Substitutions in a minibinder against a bacterial transporter substrate-binding protein

A protein surface rich in charges, hydroxyl groups and exposed backbone is already well served by water, so a binder must compensate for the hydrogen bonds it displaces while finding little nonpolar area to bury. This was the problem posed by the target, a bacterial transporter substrate-binding domain-containing protein. All structures and binding outcomes described here were computed, and none was measured experimentally.

Target sequence: YYSNKLQFIAPKATKDFKTDAAYLKGKVSGAQRATLAGTYLEDKLPETEAKLYDTQENAYLDLTSGRLDGMLADKYVQYEWLKSKDGSAYEFKGD

Starting binder sequence: QLSPDEFREILRLMARDEPLVARNLRANFDYALEEGRSDPGAVEGSFENLDRAMLDYLRRARAQ

A model of the two together, with the target as the first chain:
């Protein structure tokens, strides 16, 4: 049931970003290591290129540096970051 | 703080070395330019992120 609290974010510029396995195949998807999001990428989305980070901040840094196509994390953590100046060009994707 | 022309120049260089990064940053750059025409405050963080990413690229390119 923890997957209901996980949500992808990706750039607003990528209007057609989807969160199904077919779209994410070959995409570079970020998450924090040893979290439900990191485990979800590895177990449920094996065809995405998962990048796992020691801290959430390092994942956001790579996202904003263009090294990630999107990233998965707890939606409440994402929501707080999206309100920040650094997150202003990003949005929730999928459901 | 980089100008739009400096961003475009660096993006062209990045496209040769790091095409995924260049594609993602180019999309964000184009989006920030368009959105910033009507709401400059809304894209301030976007340009700060782009500045950092471009400078990080130049540092990596220099280390090679």
């Amino acid at each position: 049931y923890y997957s209901n609290k996980l949500q992808f974010i990706a750039p607003k510029a990528t209007k057609d970003f989807k969160t199904d396995a077919a779209y994410l195949k070959g995409k570079v998807s970020g998450a924090q290591r040893a979290t439900l999001a990191g485990t979800y990428l590895e177990d449920k989305l094996p065809e995405t290129e998962a990048k796992l980070y020691d801290t959430q901040e390092n994942a956001y840094l790579d996202l904003t540096s263009g090294r990630l196509d999107g990233m998965l994390a707890d939606k409440y953590v994402q929501y707080e970051w999206l309100k920040s100046k650094d997150g202003s060009a990003y949005e929730f994707k999928g459901d | 703080q980089l100008s739009p022309d400096e961003f475009r120049e660096i993006l062209r260089l990045m496209a040769r070395d790091e095409p995924l990064v260049a594609r993602n940053l180019r999309a964000n750059f184009d989006y920030a330019l368009e959105e910033g025409r009507s709401d400059p405050g809304a894209v301030e963080g976007s340009f700060e992120n782009l500045d950092r990413a471009m400078l990080d690229y130049l540092r990596r390119a220099r280390a090679q």

The 64-residue binder met the target through its second and third helices. Helix 2 lay along the target loop from G66 to D69 and reached target K12, A13 and Y90, while helix 3 faced target T64, K85, D86 and S88. Each mutant was made from, and compared with, the current lead, initially the starting design. Residues belong to the binder unless assigned to the target.

1. A42, in helix 3, hydrogen-bonded through its backbone to target S88. The substitution A42G made the predicted hold on the target much looser. G42 only grazed target K12, S88 and A89. G41 took over the bond to S88, and E35 and D39 formed salt bridges with target K15 and K12, but N24 lost its bond to target D69 and L25 its packing on target S65 and G66. The flexibility of glycine may have let the binder shift at the expense of helix 2.

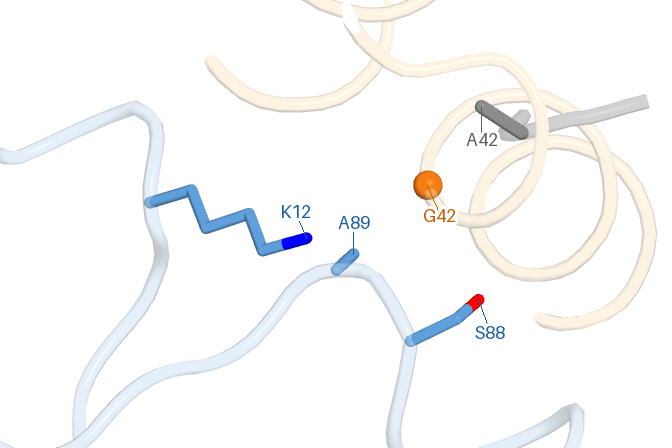
A42G near target K12, S88 and A89, with the old binder laid onto the new pose; in the close-ups, old side chains are gray, new ones orange and target residues blue. Here and below, any dashes link polar atoms that lie close in one sampled model; only those that persist from model to model count as bonds in the text.

2. V21, in helix 2, rested against target G66 and R67. For predicted binding, V21I was harmful. Isoleucine touched the same residues, so its extra carbon gained no new partner and may have crowded the loop.

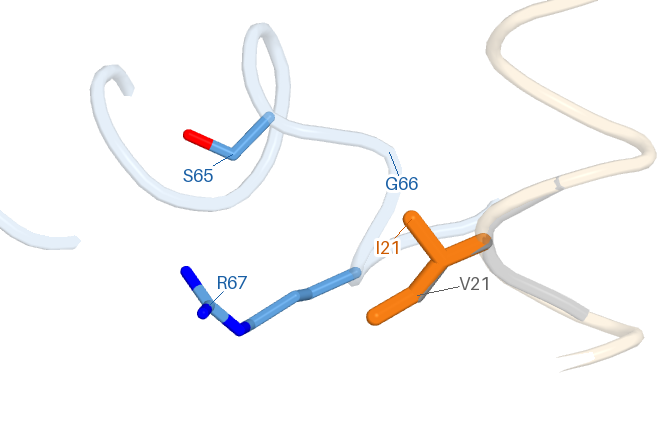
V21I beside target S65, G66 and R67.

3. G45, in helix 3, lightly brushed target K85 and S88. With G45R, modelled recognition of the target deteriorated sharply. No reliable pose was obtained. A long cationic side chain probably could not fit where glycine approached the target, and it might also have been repelled by target K85.

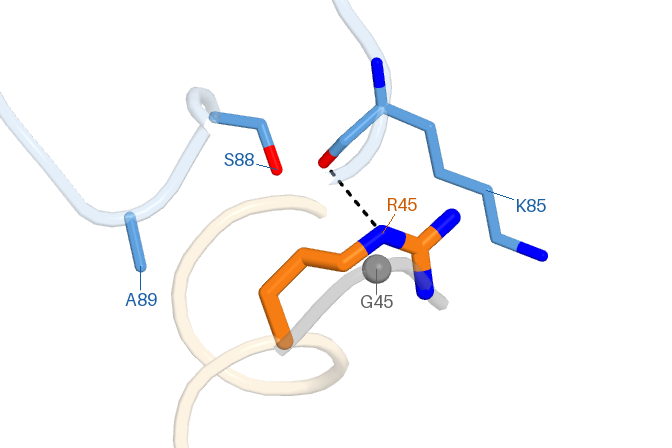
G45R with target K85, S88 and A89.

4. L25, in helix 2, packed against target S65 and G66. The L25I mutant was predicted to bind less tightly than the current lead. I25 kept those contacts, but L20 came away from target V28 and E44 from target K85. Isoleucine branches closer to the backbone than leucine, which may have changed how the helices sat on the surface.

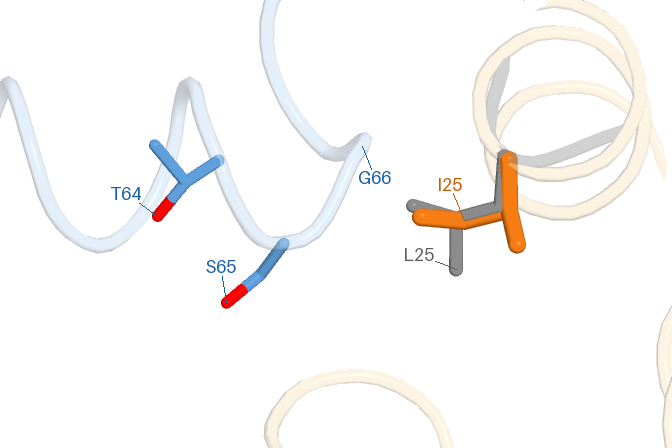
L25I beside target T64, S65 and G66.

5. N49, in helix 3, lay against target T64 and hydrogen-bonded to the backbone of target D86. For the N49V mutant, the predicted affinity improved. Valine packed on both T64 and D86. R52 exchanged its hydrogen bond to target T64 for a salt bridge with D86, and D56 paired with target R67. E48 no longer sat near the like charge of D86, although E44 lost contact with target K85. A compact nonpolar group, together with better charge pairing around it, apparently outweighed the lost hydrogen bonds. This mutant became the current lead.

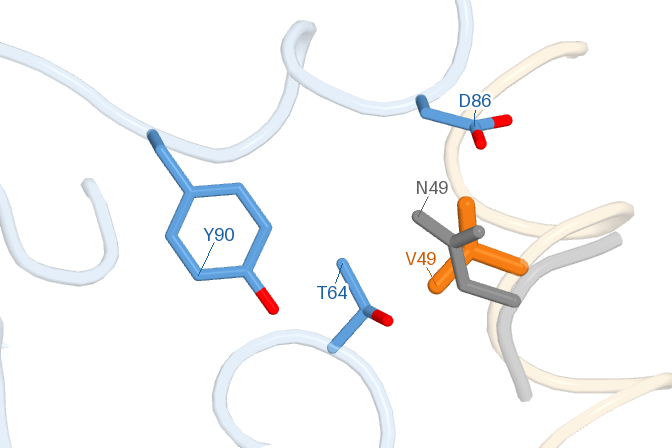
N49V among target T64, D86 and Y90.

6. R23, in helix 2, formed a salt bridge with target D69. The substitution R23Q loosened the modelled hold on the target. Glutamine found no stable partner, N24 lost its bond to the backbone of target L68, and L20 left target V28. The positive charge had probably helped to position this part of the helix.

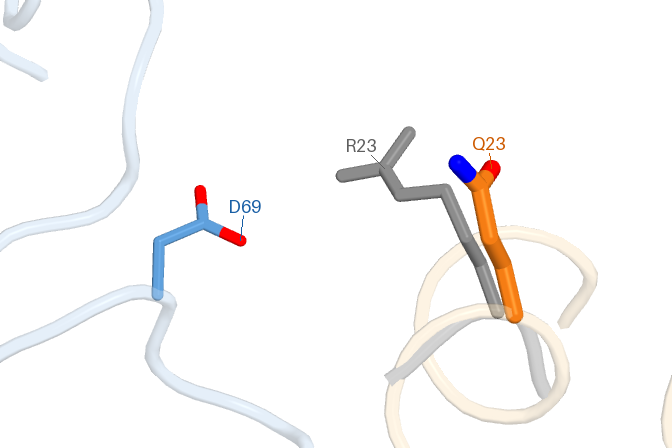
R23Q and target D69.

7. In helix 2, R23 paired with target D69, while N28 touched target P11 and hydrogen-bonded to target Y90. For predicted binding, R23A+N28P was very harmful. The complex could not be modelled with confidence. Alanine removed a charge, and proline both removed an amide side chain and was liable to disrupt the helix, but their contributions could not be separated.

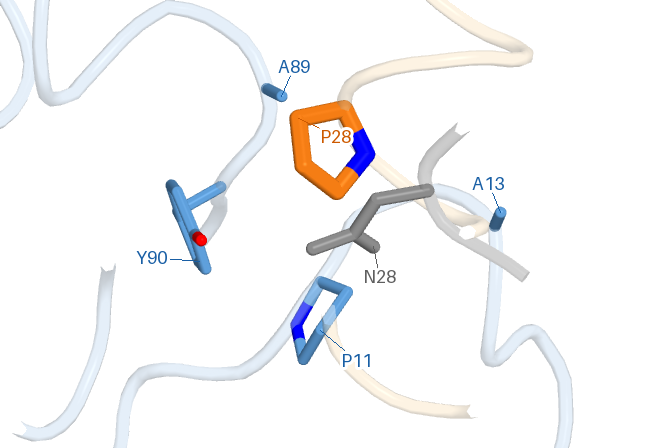
The N28P substitution with target P11, A13, A89 and Y90.

8. F7 and I10, both in helix 1, had no persistent contact with the target. With F7M+I10T, computed recognition improved. Neither new residue engaged the target either, so the contacts did not explain the gain. An effect on the binder's own helical packing was possible, though neither substitution could be credited individually. Both were carried forward alongside N49V.

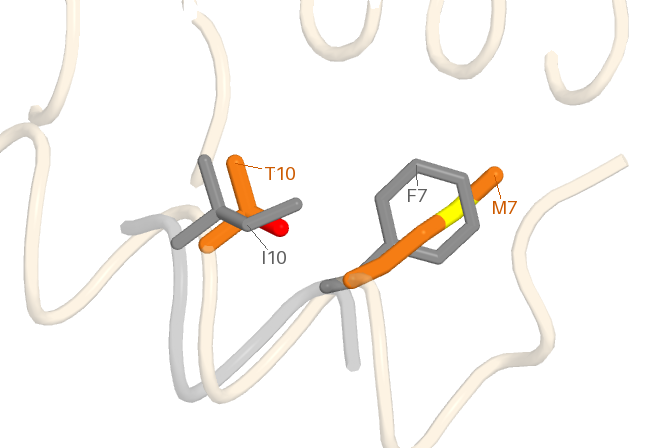
F7M+I10T, with no target residue near enough to be drawn.

9. L20, in helix 2, made only glancing contact with target V28, G66, R67 and D69 in the current lead. The L20V mutant was expected to bind less tightly than that lead. Valine merely skimmed target G66, while L25 lost its packing on target S65 and N28 its bond to target Y90. The longer reach of leucine may have steadied the helix despite the lightness of its contacts.

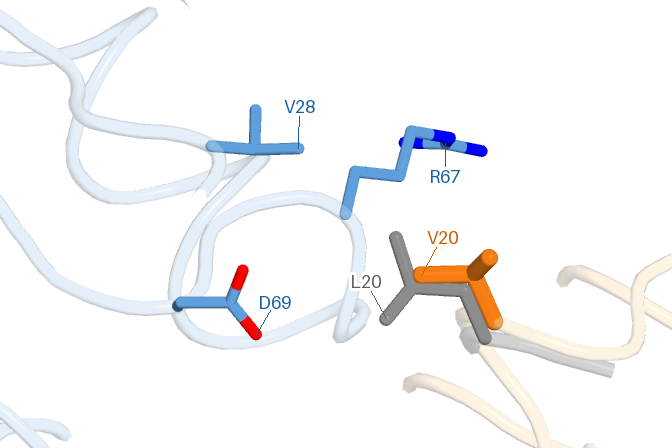
L20V with target V28, R67 and D69.

10. A27, in helix 2, grazed target A13, and A42, in helix 3, by now had no consistent target contact. For the A27I+A42T mutant, the predicted affinity declined steeply. I27 packed on target A13, whereas T42 remained unengaged, so the contacts offered no clear explanation. Both new residues are β-branched and less suited to a helix than alanine, and either or both could have been responsible.

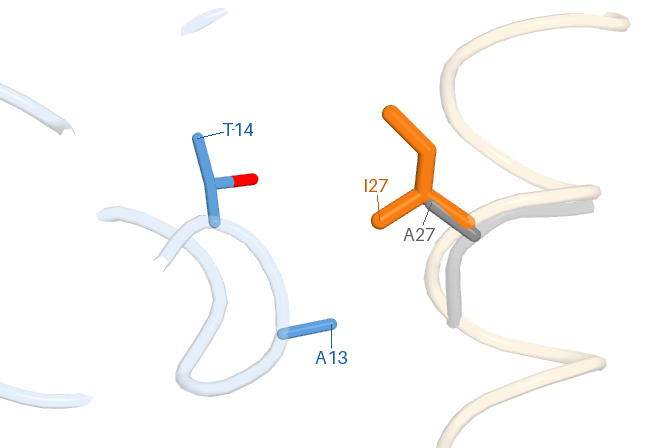
The A27I substitution near target A13 and T14.

11. R23 only just reached target D69 in the current lead. The substitution R23L gave a looser predicted hold on the target. Leucine made no lasting contact. Together with R23Q, this suggested that a positive charge near D69 was useful even without a firm salt bridge.

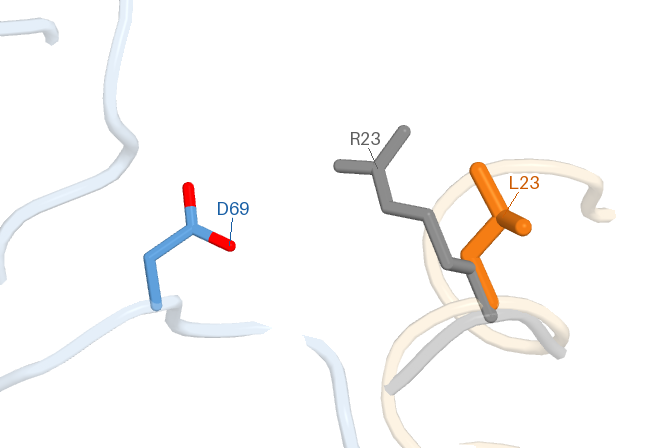
R23L and target D69.

12. V21 still sat against target G66 and R67. For modelled binding, V21A was beneficial. Alanine retained the contact with G66, and neighbouring L20 now packed on R67. Since isoleucine had fared worse than valine, and alanine better, a small side chain probably let helix 2 settle more comfortably against the loop. V21A was added to the current lead.

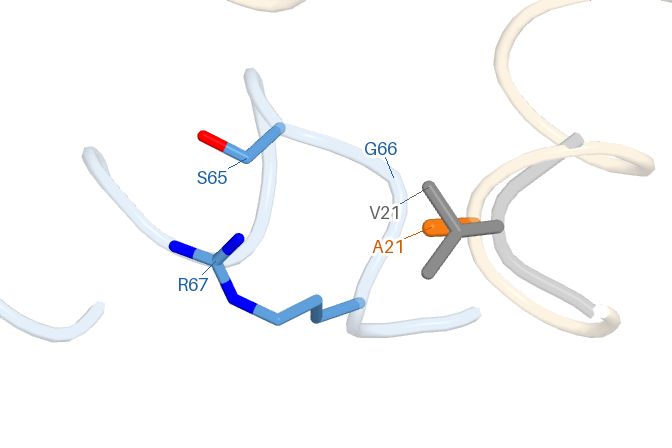
V21A beside target S65, G66 and R67.

13. N24, in helix 2, packed on target G66 and hydrogen-bonded to the backbone of target G66 and L68, as well as to target D69. With N24D, predicted recognition deteriorated severely. No credible pose emerged. Aspartate is almost the same size as asparagine, but its side chain normally cannot donate hydrogen bonds and would bring a negative charge next to D69. Both differences probably worked against it.

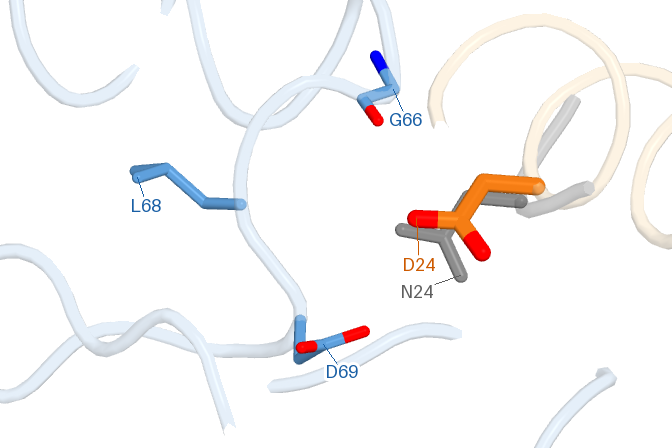
N24D with target G66, L68 and D69.

14. R60, in helix 3, lay near the like charge of target R67. The R60Y mutant was predicted to bind about as tightly as the current lead. Tyrosine had no regular target contact, and E18 gained a salt bridge with R67. The original repulsion may have been too weak to matter, as is common between solvent-exposed side chains. The substitution was not retained.

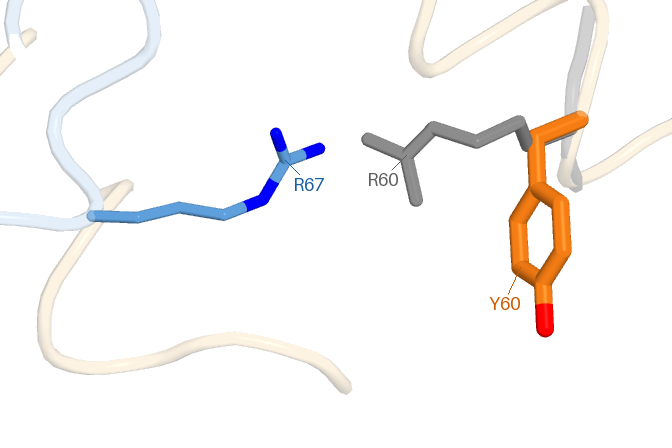
R60Y and target R67.

15. N28, in helix 2, rested on target P11 and shared a hydrogen bond with target Y90. For the N28V mutant, the computed affinity declined. Valine preserved the packing on P11 but could not bond to the tyrosine hydroxyl, which was the likely cost. Replacing asparagine with valine thus had opposite effects at positions 28 and 49.

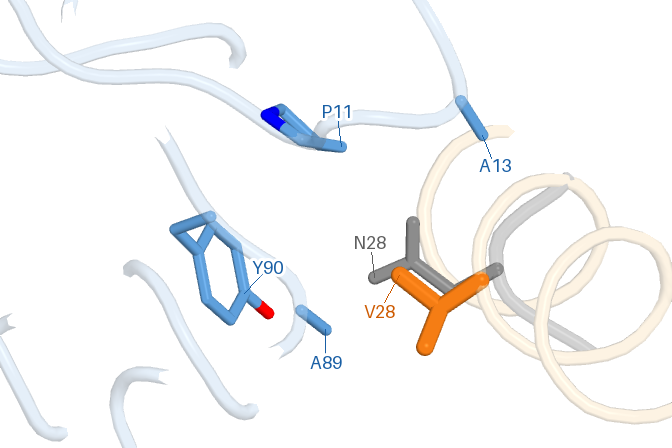
N28V among target P11, A13, A89 and Y90.

16. L25 remained packed against target S65 and G66. The substitution L25F made the predicted hold much looser. Phenylalanine established no stable contact, and the hydrogen bonds from N24 to target D69 and from N28 to target Y90 were lost. The ring was probably too bulky and displaced the helix. Like L25I, this result pointed to a preference for the particular shape of leucine.

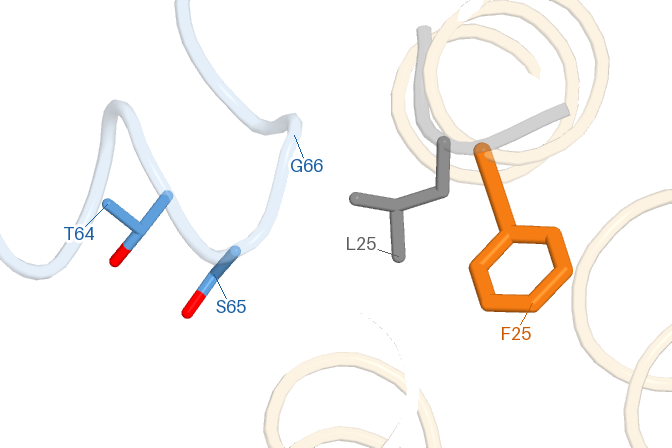
L25F beside target T64, S65 and G66.

17. In helix 3, G45 lay just within reach of target K85 and S88, and A53 of target T64 and S65. For predicted binding, G45L+A53R was highly detrimental. The mutant yielded no dependable pose. Both substitutions added bulk where space appeared limited. The earlier G45R result made crowding at position 45 plausible, but A53R was never tested alone.

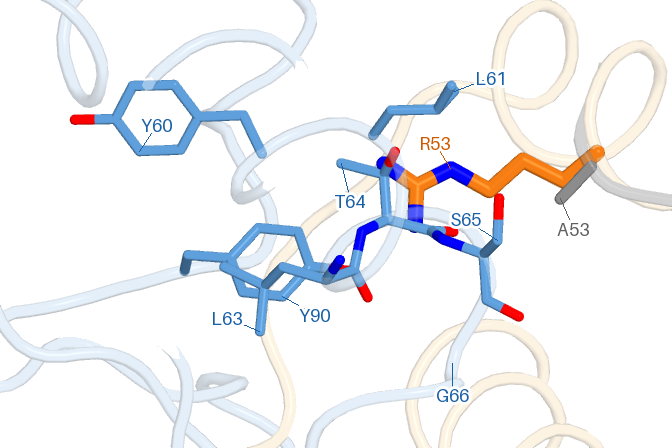
The A53R substitution near target Y60, L61, L63, T64, S65, G66 and Y90, with the mutant laid onto the earlier design's pose.

The best design overall was the lead from mutant 12, carrying F7M+I10T+V21A+N49V. Its interface was modelled with confidence, and its predicted binding was far better than that of the starting design.

Final binder sequence: QLSPDEMRETLRLMARDEPLAARNLRANFDYALEEGRSDPGAVEGSFEVLDRAMLDYLRRARAQ

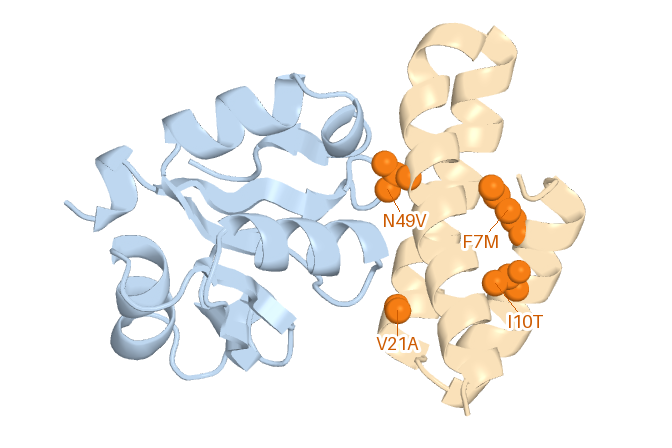
The final complex, with the target in pale blue, the binder in pale orange and side chains that differ from the start as orange spheres.

The predictions favoured a helix 2 fitted closely to the target loop from G66 to D69. At its centre was N24, whose neutral amide bonded to the loop backbone and to D69. Around it, the preferred residues were leucine at positions 20 and 25, a small alanine at 21, a positive arginine at 23, and an asparagine at 28 able to bond to target Y90. Y31 extended the interface over target K12 and A13 but was not varied. On helix 3, the predictions favoured alanine at 42, glycine at 45 and a compact nonpolar valine at 49, with E48 and R52 paired to target K85 and D86. Position 60 was indifferent to the exchange tested, and M7 and T10 were favoured as a pair without contacting the target.

The changes to avoid, according to the predictions, were a negative charge at 24, loss of the charge at 23 or of the hydrogen bond at 28, added bulk at 21, 25 or 45, β-branching at 20 or 25, and glycine at 42. Overall, the modelled site preferred side chains that fitted closely and left the hydrogen bonds of helix 2 undisturbed.